A phenylalanine on a strand of the target, the U6 snRNA-associated Sm-like protein from Vairimorpha, marks a site where hydrophobic side chains lie beside charged ones. No binding was measured: all structures and outcomes described here are computational predictions.

Target sequence: MLPPLEYLTLFIKSKVTVIMKDGEIYNGLLEGVDNHINIMISDYNENMNNKIMFIRGENICCIGEKM

Starting minibinder, 84 residues: PPPSSEPSRRLALAVIRILKEVERALNDPDGDYELKNAAAFSSSSGGKYSREELEEIREDARSFLRTMVERGELSEEEIEALRQ

Here is the predicted structure of the unmutated complex.
């Protein structure tokens, strides 16, 4: 489930969990989001420090703040 | 604050690298449409994409950069300079 864009912008520079339509799960720092919920996340999972990944909104099942 | 910061430029460069690779693939009529940096995308295709998918990724990357400009994180001039 994709939340509204305005809601996601509050989480920029916060940890998020992204669940992909193929079942992959990424936990990382939300670096940015656009109007189509394309996102950039960094430091995803503990082994990818200083890495940034672009995730197409089309491939996202849901996004939420990581507790 | 300055119109661009190092984190903003770093983010834009990551998107621009993706955009350049997609544009190169779309300009190769005999190419196999493989993106060599596909690890930067979540994709089950193993890095191979149809022309239609490449066009969609191109628009997604452009939209991301446009959003950065609209938010004042970079200028269009800065994006053009980074694309050179």
């Amino acid at each position: 489930m994709l939340p509204p864009l305005e809601y996601l912008t509050l989480f920029i520079k916060s940890k998020v969990t992204v669940i992909m339509k193929d079942g992959e799960i990424y936990n990382g720092l939300l670096e940015g989001v656009d109007n189509h919920i394309n996102i950039m996340i960094s430091d995803y999972n503990e082994n990818m420090n200083n890495k940034i990944m672009f995730i197409r909104g089309e491939n996202i099942c849901c996004i939420g703040e990581k507790m | 604050p300055p119109p661009s910061s190092e984190p903003s430029r770093r983010l834009a460069l990551a998107v621009i690298r993706i955009l350049k690779e997609v544009e190169r693939a779309l300009n190769d009529p005999d190419g196999d449409y493989e993106l060599k940096n596909a690890a930067a995308f979540s994709s089950s295709s193993g890095g191979k994409y149809s022309r239609e998918e490449l066009e969609e990724i191109r628009e997604d990357a452009r939209s991301f950069l446009r959003t950065m400009v609209e938010r004042g994180e970079l200028s269009e001039e800065e994006i053009e300079a980074l694309r050179q």

The binder meets this residue, target Phe54, with two helices and the loop between them. Each design is made from the best one so far, called the reference, and compared with it. Edits are always in the binder and carry forward only when a design becomes the reference.

Design 1 has histidine in place of Phe64 and arginine in place of Thr67, both on helix 2. Phe64 rests against target Gly32, Val33, Asp34, Asn38, Ile39, Met40 and Phe54, with a backbone hydrogen bond to Asp34, which Thr67 also touches. Our model suggests that the pair hinders recognition of the target. No reliable binding arrangement emerges. A polar ring may suit this patch poorly, though the arginine could also be responsible.

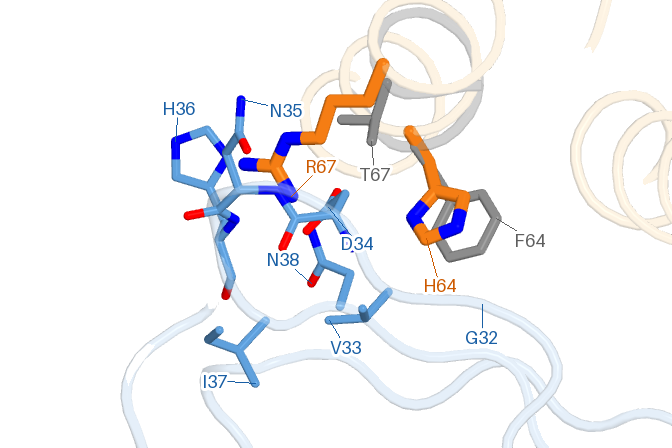
Histidine in place of Phe64 and arginine in place of Thr67, overlaid on the reference pose near target Gly32 to Asn38, with old side chains gray, new ones orange and target residues blue. Only one of the repeated predictions is pictured each time, with dashes for its possible hydrogen bonds; the discussion ignores those that don't recur across predictions.

Design 2 has tryptophan in place of Phe64 and glutamate in place of Arg71, a helix 2 residue that hydrogen-bonds to the backbone of target Val33. The predicted outcome is a less stable complex. The binder's placement is uncertain. Tryptophan may be too bulky, and glutamate cannot donate a hydrogen bond as arginine does.

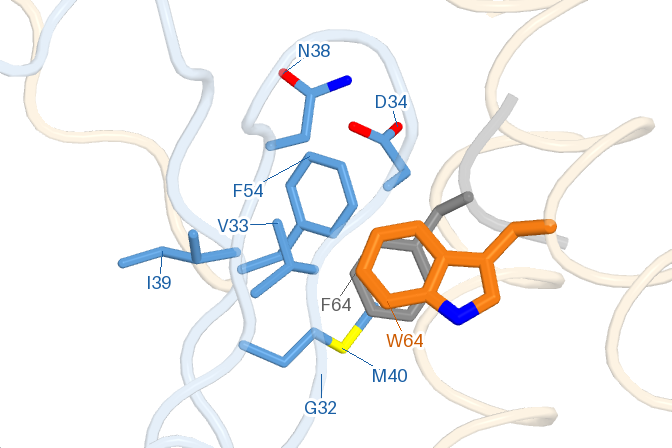
Tryptophan in place of Phe64, with target Val33, Asp34, Met40 and Phe54.

Design 3 has asparagine in place of Phe64 and phenylalanine in place of Ala39, a loop residue that grazes target Tyr44 and Met53. With these edits, the binder is expected to bind less avidly. The model cannot place it with confidence. Asparagine probably covers too little of the hydrophobic patch, but its effect is not separable from that of the loop edit.

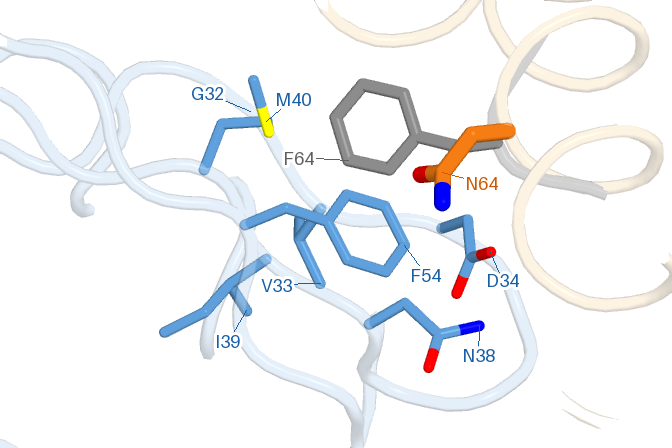
Asparagine in place of Phe64, overlaid on the reference pose near target Asp34, Met40 and Phe54.

Design 4 has lysine in place of Ala14, which lightly contacts target Met40 from helix 1. Swap it in, and the result is a weaker predicted binder. There is no dependable structure to inspect, but a long, charged side chain may be hard to accommodate beside target Met40 and Ile52.

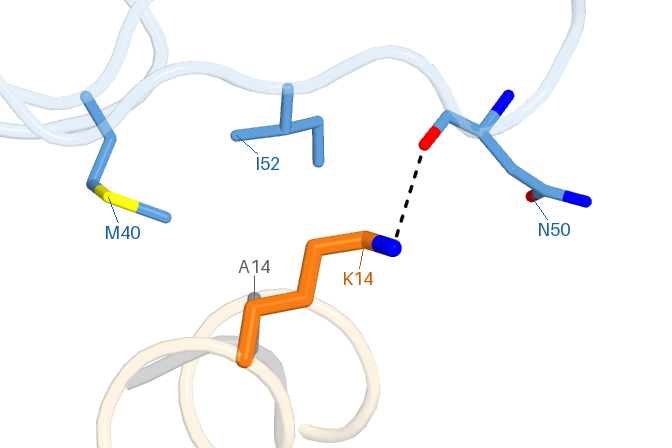
Lysine in place of Ala14, with target Met40, Asn50 and Ile52.

Design 5 has leucine in place of Phe64 and lysine in place of Leu11, a helix 1 residue lying against target Glu31 and Met40. The computed effect on binding is unfavorable. The pose is unresolved. Lysine may sacrifice hydrophobic contact with Met40, while leucine lacks phenylalanine's broad, flat face.

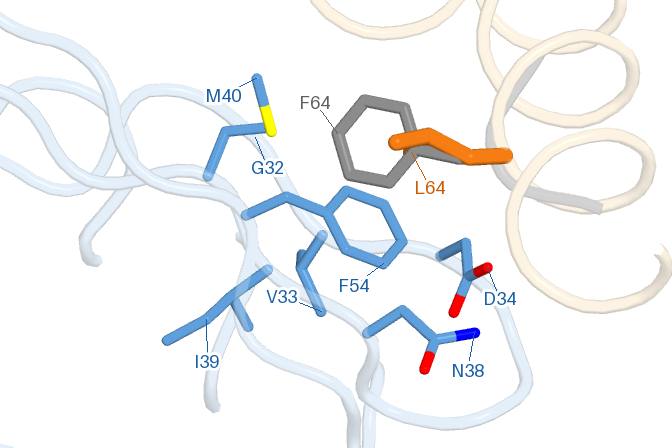
Leucine in place of Phe64, overlaid on the reference pose near target Ile39, Met40 and Phe54.

Design 6 has leucine in place of Phe41, a loop residue that leans on target Phe54. Our model suggests that this edit greatly enhances recognition, and the design becomes the reference. Leu41 makes no consistent target contact here, so its own contacts do not explain the gain. A smaller side chain may let the loop settle, since binder Ala40 now shares a backbone hydrogen bond with target Phe54.

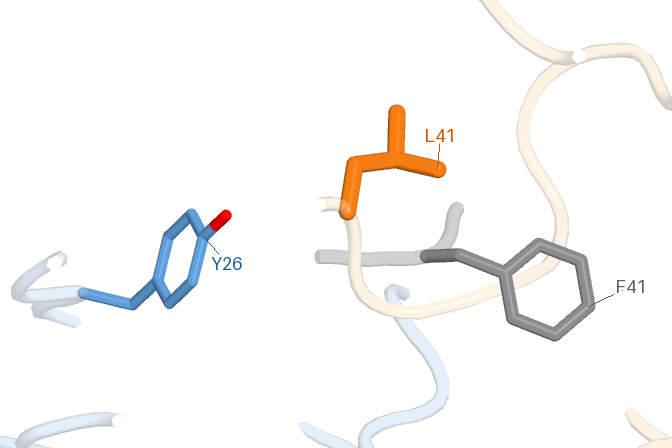
Leucine in place of Phe41, with target Tyr26 and the earlier binder overlaid on the new pose.

Design 7 has glutamine in place of Asn37 and valine in place of Leu41, loop residues that both lack lasting target contacts. The modelled outcome is a complex of about the same stability, and the reference stays. Val41 touches target Phe54, while Gln37 remains unengaged. Position 41 seems to accept more than one aliphatic shape.

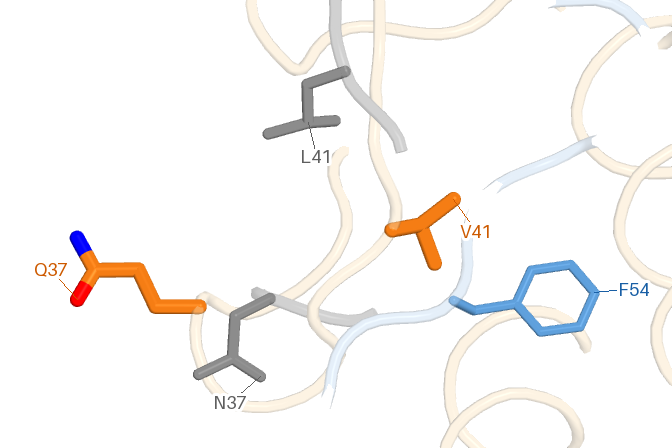
Valine in place of Leu41 and glutamine in place of Asn37, with target Phe54 and the earlier binder overlaid on the new pose.

Design 8 has asparagine in place of the same Leu41. With this edit, the binder is predicted to hold the target less avidly. Asn41 contacts target Met20 and hydrogen-bonds to target Asn59, but the backbone bond between binder Ala40 and target Phe54 disappears. The polar side chain may pull the loop out of register, so added contacts need not mean a net gain.

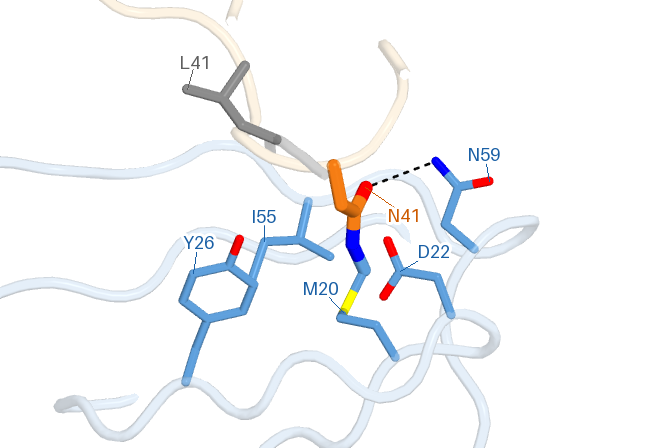
Asparagine in place of Leu41, with target Met20, Tyr26 and Asn59.

Design 9 has lysine in place of Ser42, a loop residue with no regular target partner, and tyrosine in place of Asp60. From helix 2, Asp60 touches target Asn38 and Phe54 and forms a salt bridge with target Arg56. Swapping these in gives a far weaker predicted binder. No trustworthy pose remains. Trading the salt bridge for a bulky ring is a plausible cause, although the lysine may contribute.

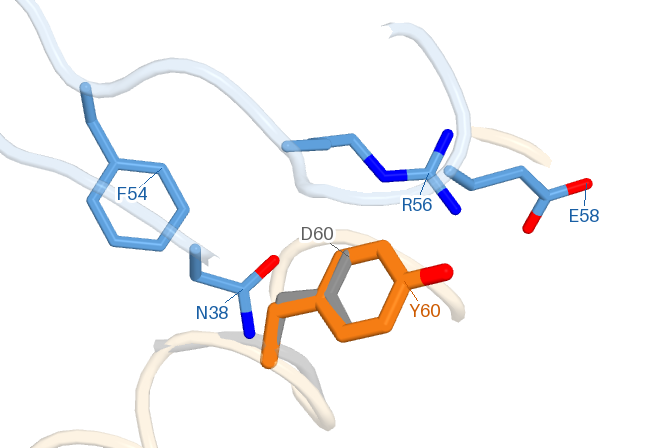
Tyrosine in place of Asp60, overlaid on the reference pose near target Asn38, Phe54 and Arg56.

Design 10 has leucine in place of Ala40, the loop's backbone partner for target Phe54, and leucine in place of Glu56, which forms a salt bridge from helix 2 to target Arg56. The computed effect is strongly unfavorable. Leu40 lies against Phe54 without the hydrogen bond, and Leu56 only brushes Arg56. Hydrophobic contact apparently cannot replace these polar interactions, though either loss could dominate.

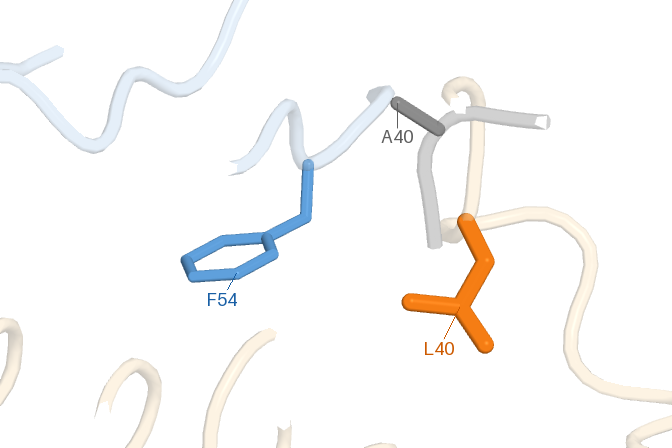
Leucine in place of Ala40, with target Phe54 and the earlier binder overlaid on the new pose.

Design 11 has arginine in place of Ser43, a loop residue just within reach of target Asp22. Our model suggests that recognition is essentially unaffected, and the reference stays. Arg43 forms no persistent contact despite the nearby acid, perhaps because it remains in solvent.

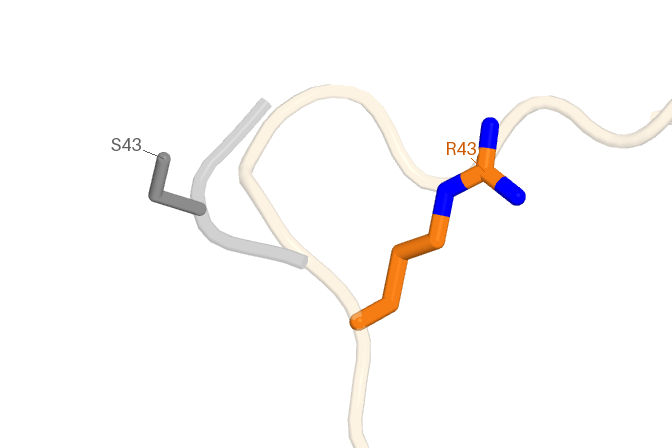
Arginine in place of Ser43, with the earlier binder overlaid on the new pose and no target residue near enough to draw.

Design 12 has serine in place of Ala39, which in the current reference skims target Met53. The predicted outcome leaves the complex about as stable as before, and the edit is not kept. Ser39 has no lasting target contact, suggesting that the marginal one contributes little.

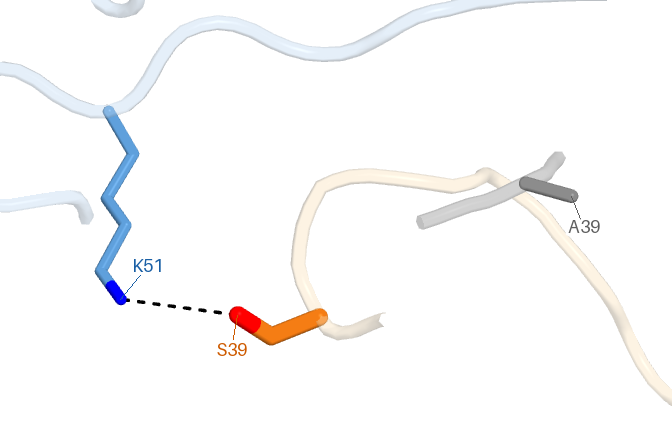
Serine in place of Ala39, with target Lys51 and the earlier binder overlaid on the new pose.

Design 13 has arginine in place of Glu59 and leucine in place of Ala61, both on helix 2. Glu59 has no consistent target partner, and Ala61 scarcely reaches target Phe54. With these edits, the binder is expected to bind more avidly, and it becomes the reference. Leu61 now presses on Phe54, while binder Ile18 loses contact with that ring. Arg59 sits near the like charge of target Arg56, so leucine's packing seems the likelier benefit, but neither edit is tested alone.

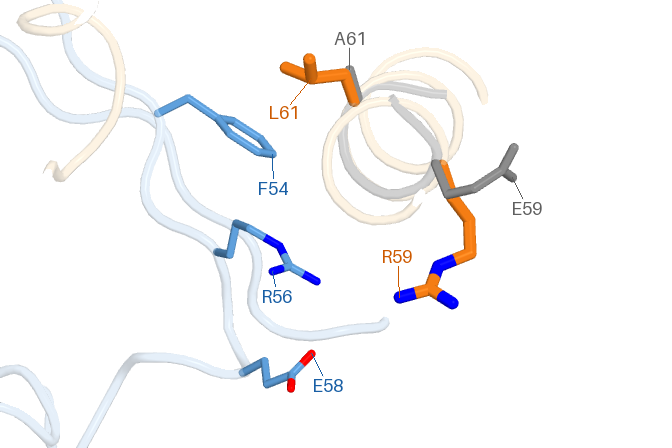
Leucine in place of Ala61 and arginine in place of Glu59, with target Phe54, Arg56 and Glu58.

Design 14 has proline in place of both Ala38 and Ser42 in the loop. Ala38 is unengaged, whereas Ser42 in this reference touches target Tyr26 and shares a backbone hydrogen bond with target Phe54. Swap in both prolines, and the result is a stronger predicted binder and the new reference. Pro38 stays unengaged. Pro42 gives up the hydrogen bond but nestles among target Met20, Tyr26, Met53 and Ile55. This hydrophobic contact may help, as may stiffening of the loop by either proline.

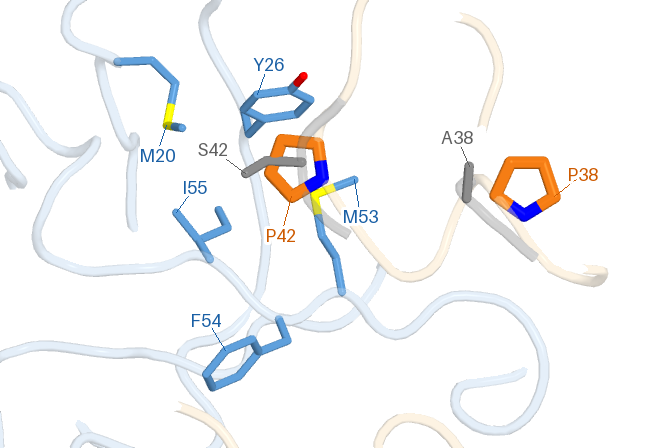
Proline in place of both Ser42 and Ala38, with target Met20, Tyr26, Met53, Phe54 and Ile55.

Design 15 has proline in place of Phe64, still seated among target Asp34, Met40, Phe54 and their neighbors, and tyrosine in place of Arg71, still bonded to the target Val33 backbone. The modelled effect on binding is highly unfavorable. The binder cannot be positioned reliably. Proline probably distorts helix 2 as well as removing the aromatic ring, and losing the arginine may add to the cost.

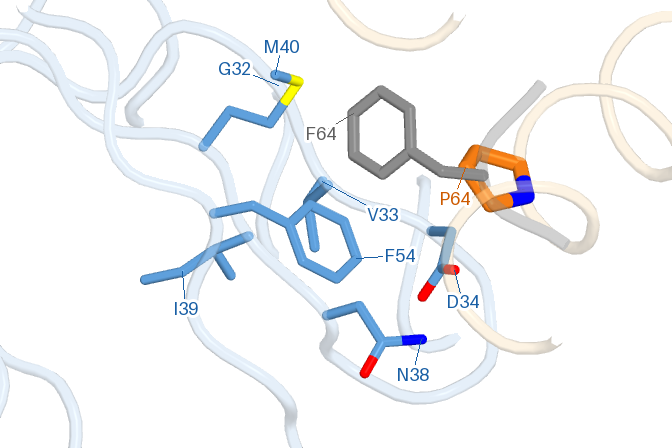
Proline in place of Phe64, with target Val33, Asp34, Met40 and Phe54.

Design 16 has alanine in place of Asp60, the partner of target Asn38, Phe54 and Arg56, and serine in place of Arg71, the partner of target Val33. Our model suggests that the pair severely hinders recognition. Ala60 retains only Phe54, and Ser71 loses its hold on the target. Binder Arg59 no longer lies near target Arg56, but any relief from repulsion seems outweighed by the loss of one or both polar links.

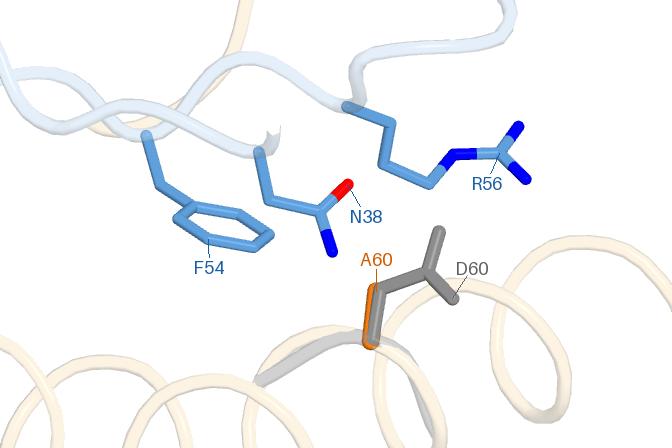
Alanine in place of Asp60, with target Asn38, Phe54 and Arg56.

Design 17 has asparagine in place of Ala14, which now rests on target Ile52. The computed outcome is a complex of much the same stability, and the reference stays. Asn14 keeps the Ile52 contact. A compact, neutral residue may fit where lysine does not, although the two edits are made on different references.

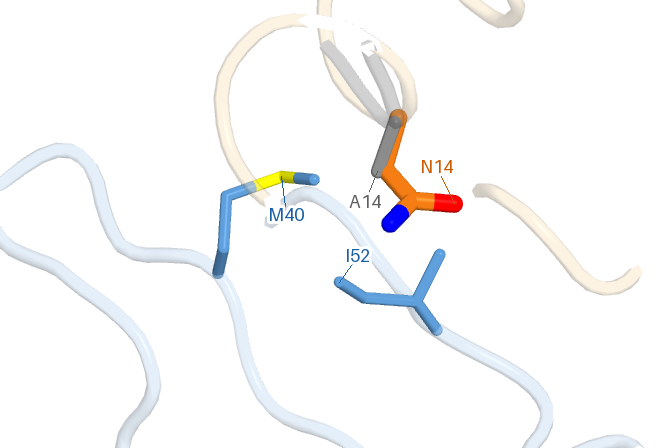
Asparagine in place of Ala14, with target Met40 and Ile52.

Design 18 has only tryptophan in place of Phe64, within the patch around target Asp34, Met40 and Phe54. With this edit, the binder is predicted to bind far less avidly. Trp64 touches the same residues but loses the backbone hydrogen bond to Asp34. Binder Ile18, Pro42 and Thr67 also part from target Met40, Met20 and Asp34, respectively, while binder Arg10 gains a salt bridge with target Glu31. The larger ring appears to shift the binder's seating well beyond its own position.

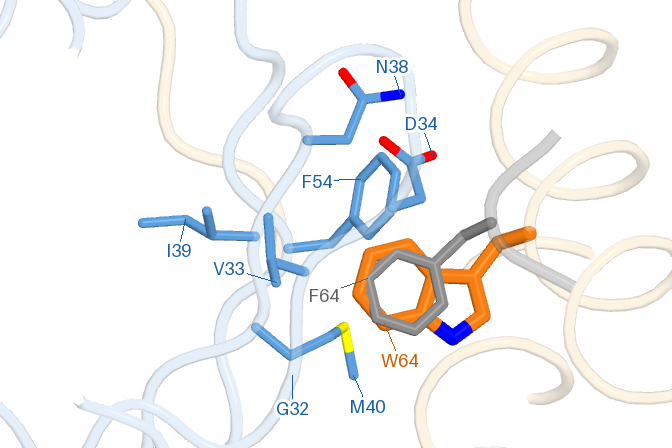
Tryptophan in place of Phe64, with target Gly32 to Asp34, Asn38 to Met40, and Phe54.

Design 19 has leucine in place of Pro42, the loop residue contacting target Met20, Tyr26, Met53 and Ile55. Swapping it in yields a weaker predicted binder. Leu42 recovers the backbone hydrogen bond with target Phe54 and keeps all the packing partners except Met20. Since serine can also form that bond, proline's shape or rigidity seems worth more here than the bond itself.

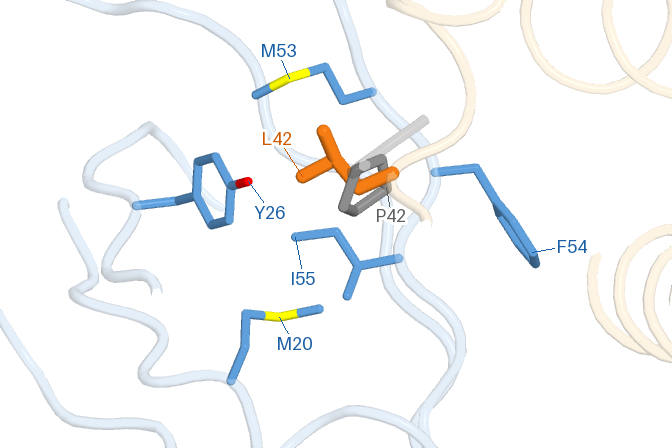
Leucine in place of Pro42, with target Met20, Tyr26, Met53, Phe54 and Ile55.

The best overall is design 14, which has a confidently modelled interface and is predicted to be far better than the start. It carries proline in place of Ala38 and Ser42, leucine in place of Phe41 and Ala61, and arginine in place of Glu59.

Final sequence: PPPSSEPSRRLALAVIRILKEVERALNDPDGDYELKNPAALPSSSGGKYSREELEEIRRDLRSFLRTMVERGELSEEEIEALRQ

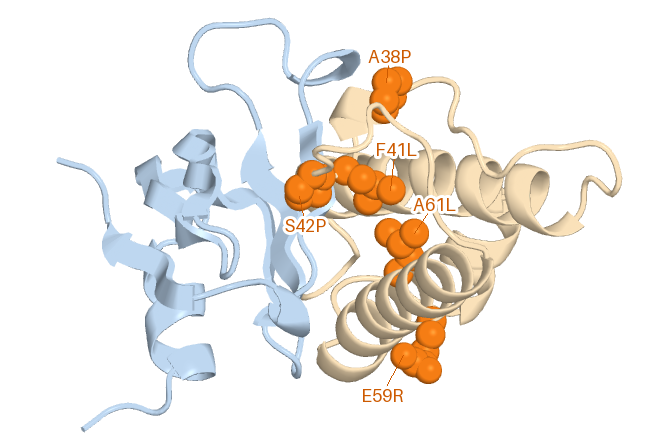
The whole final complex, with the target pale blue, the binder pale orange and side chains that differ from the start as orange spheres.

The predictions favor a binder anchored by phenylalanine at position 64, against the target patch that includes Val33, Asp34, Met40 and Phe54. Every design replacing it fares worse, though only tryptophan is tested alone. Aliphatic residues extend this core, with binder Leu11, Val15 and Ile18 on target Met40, and binder Leu41 and Leu61 on target Phe54 in the final complex. A small, neutral residue at binder position 14 suits target Ile52. Paired edits also argue for keeping acids at binder positions 56 and 60 opposite target Arg56, and arginine at 71 for the target Val33 backbone.

In the binder's loop, the predictions favor Ala40 with its backbone bond to target Phe54, leucine or valine at 41, and proline at 42 against target Met20, Tyr26, Met53 and Ile55. They disfavor phenylalanine or asparagine at 41, leucine at 42, lysine at 14, a larger ring at 64, and edits that strip helix 2 of its salt bridges.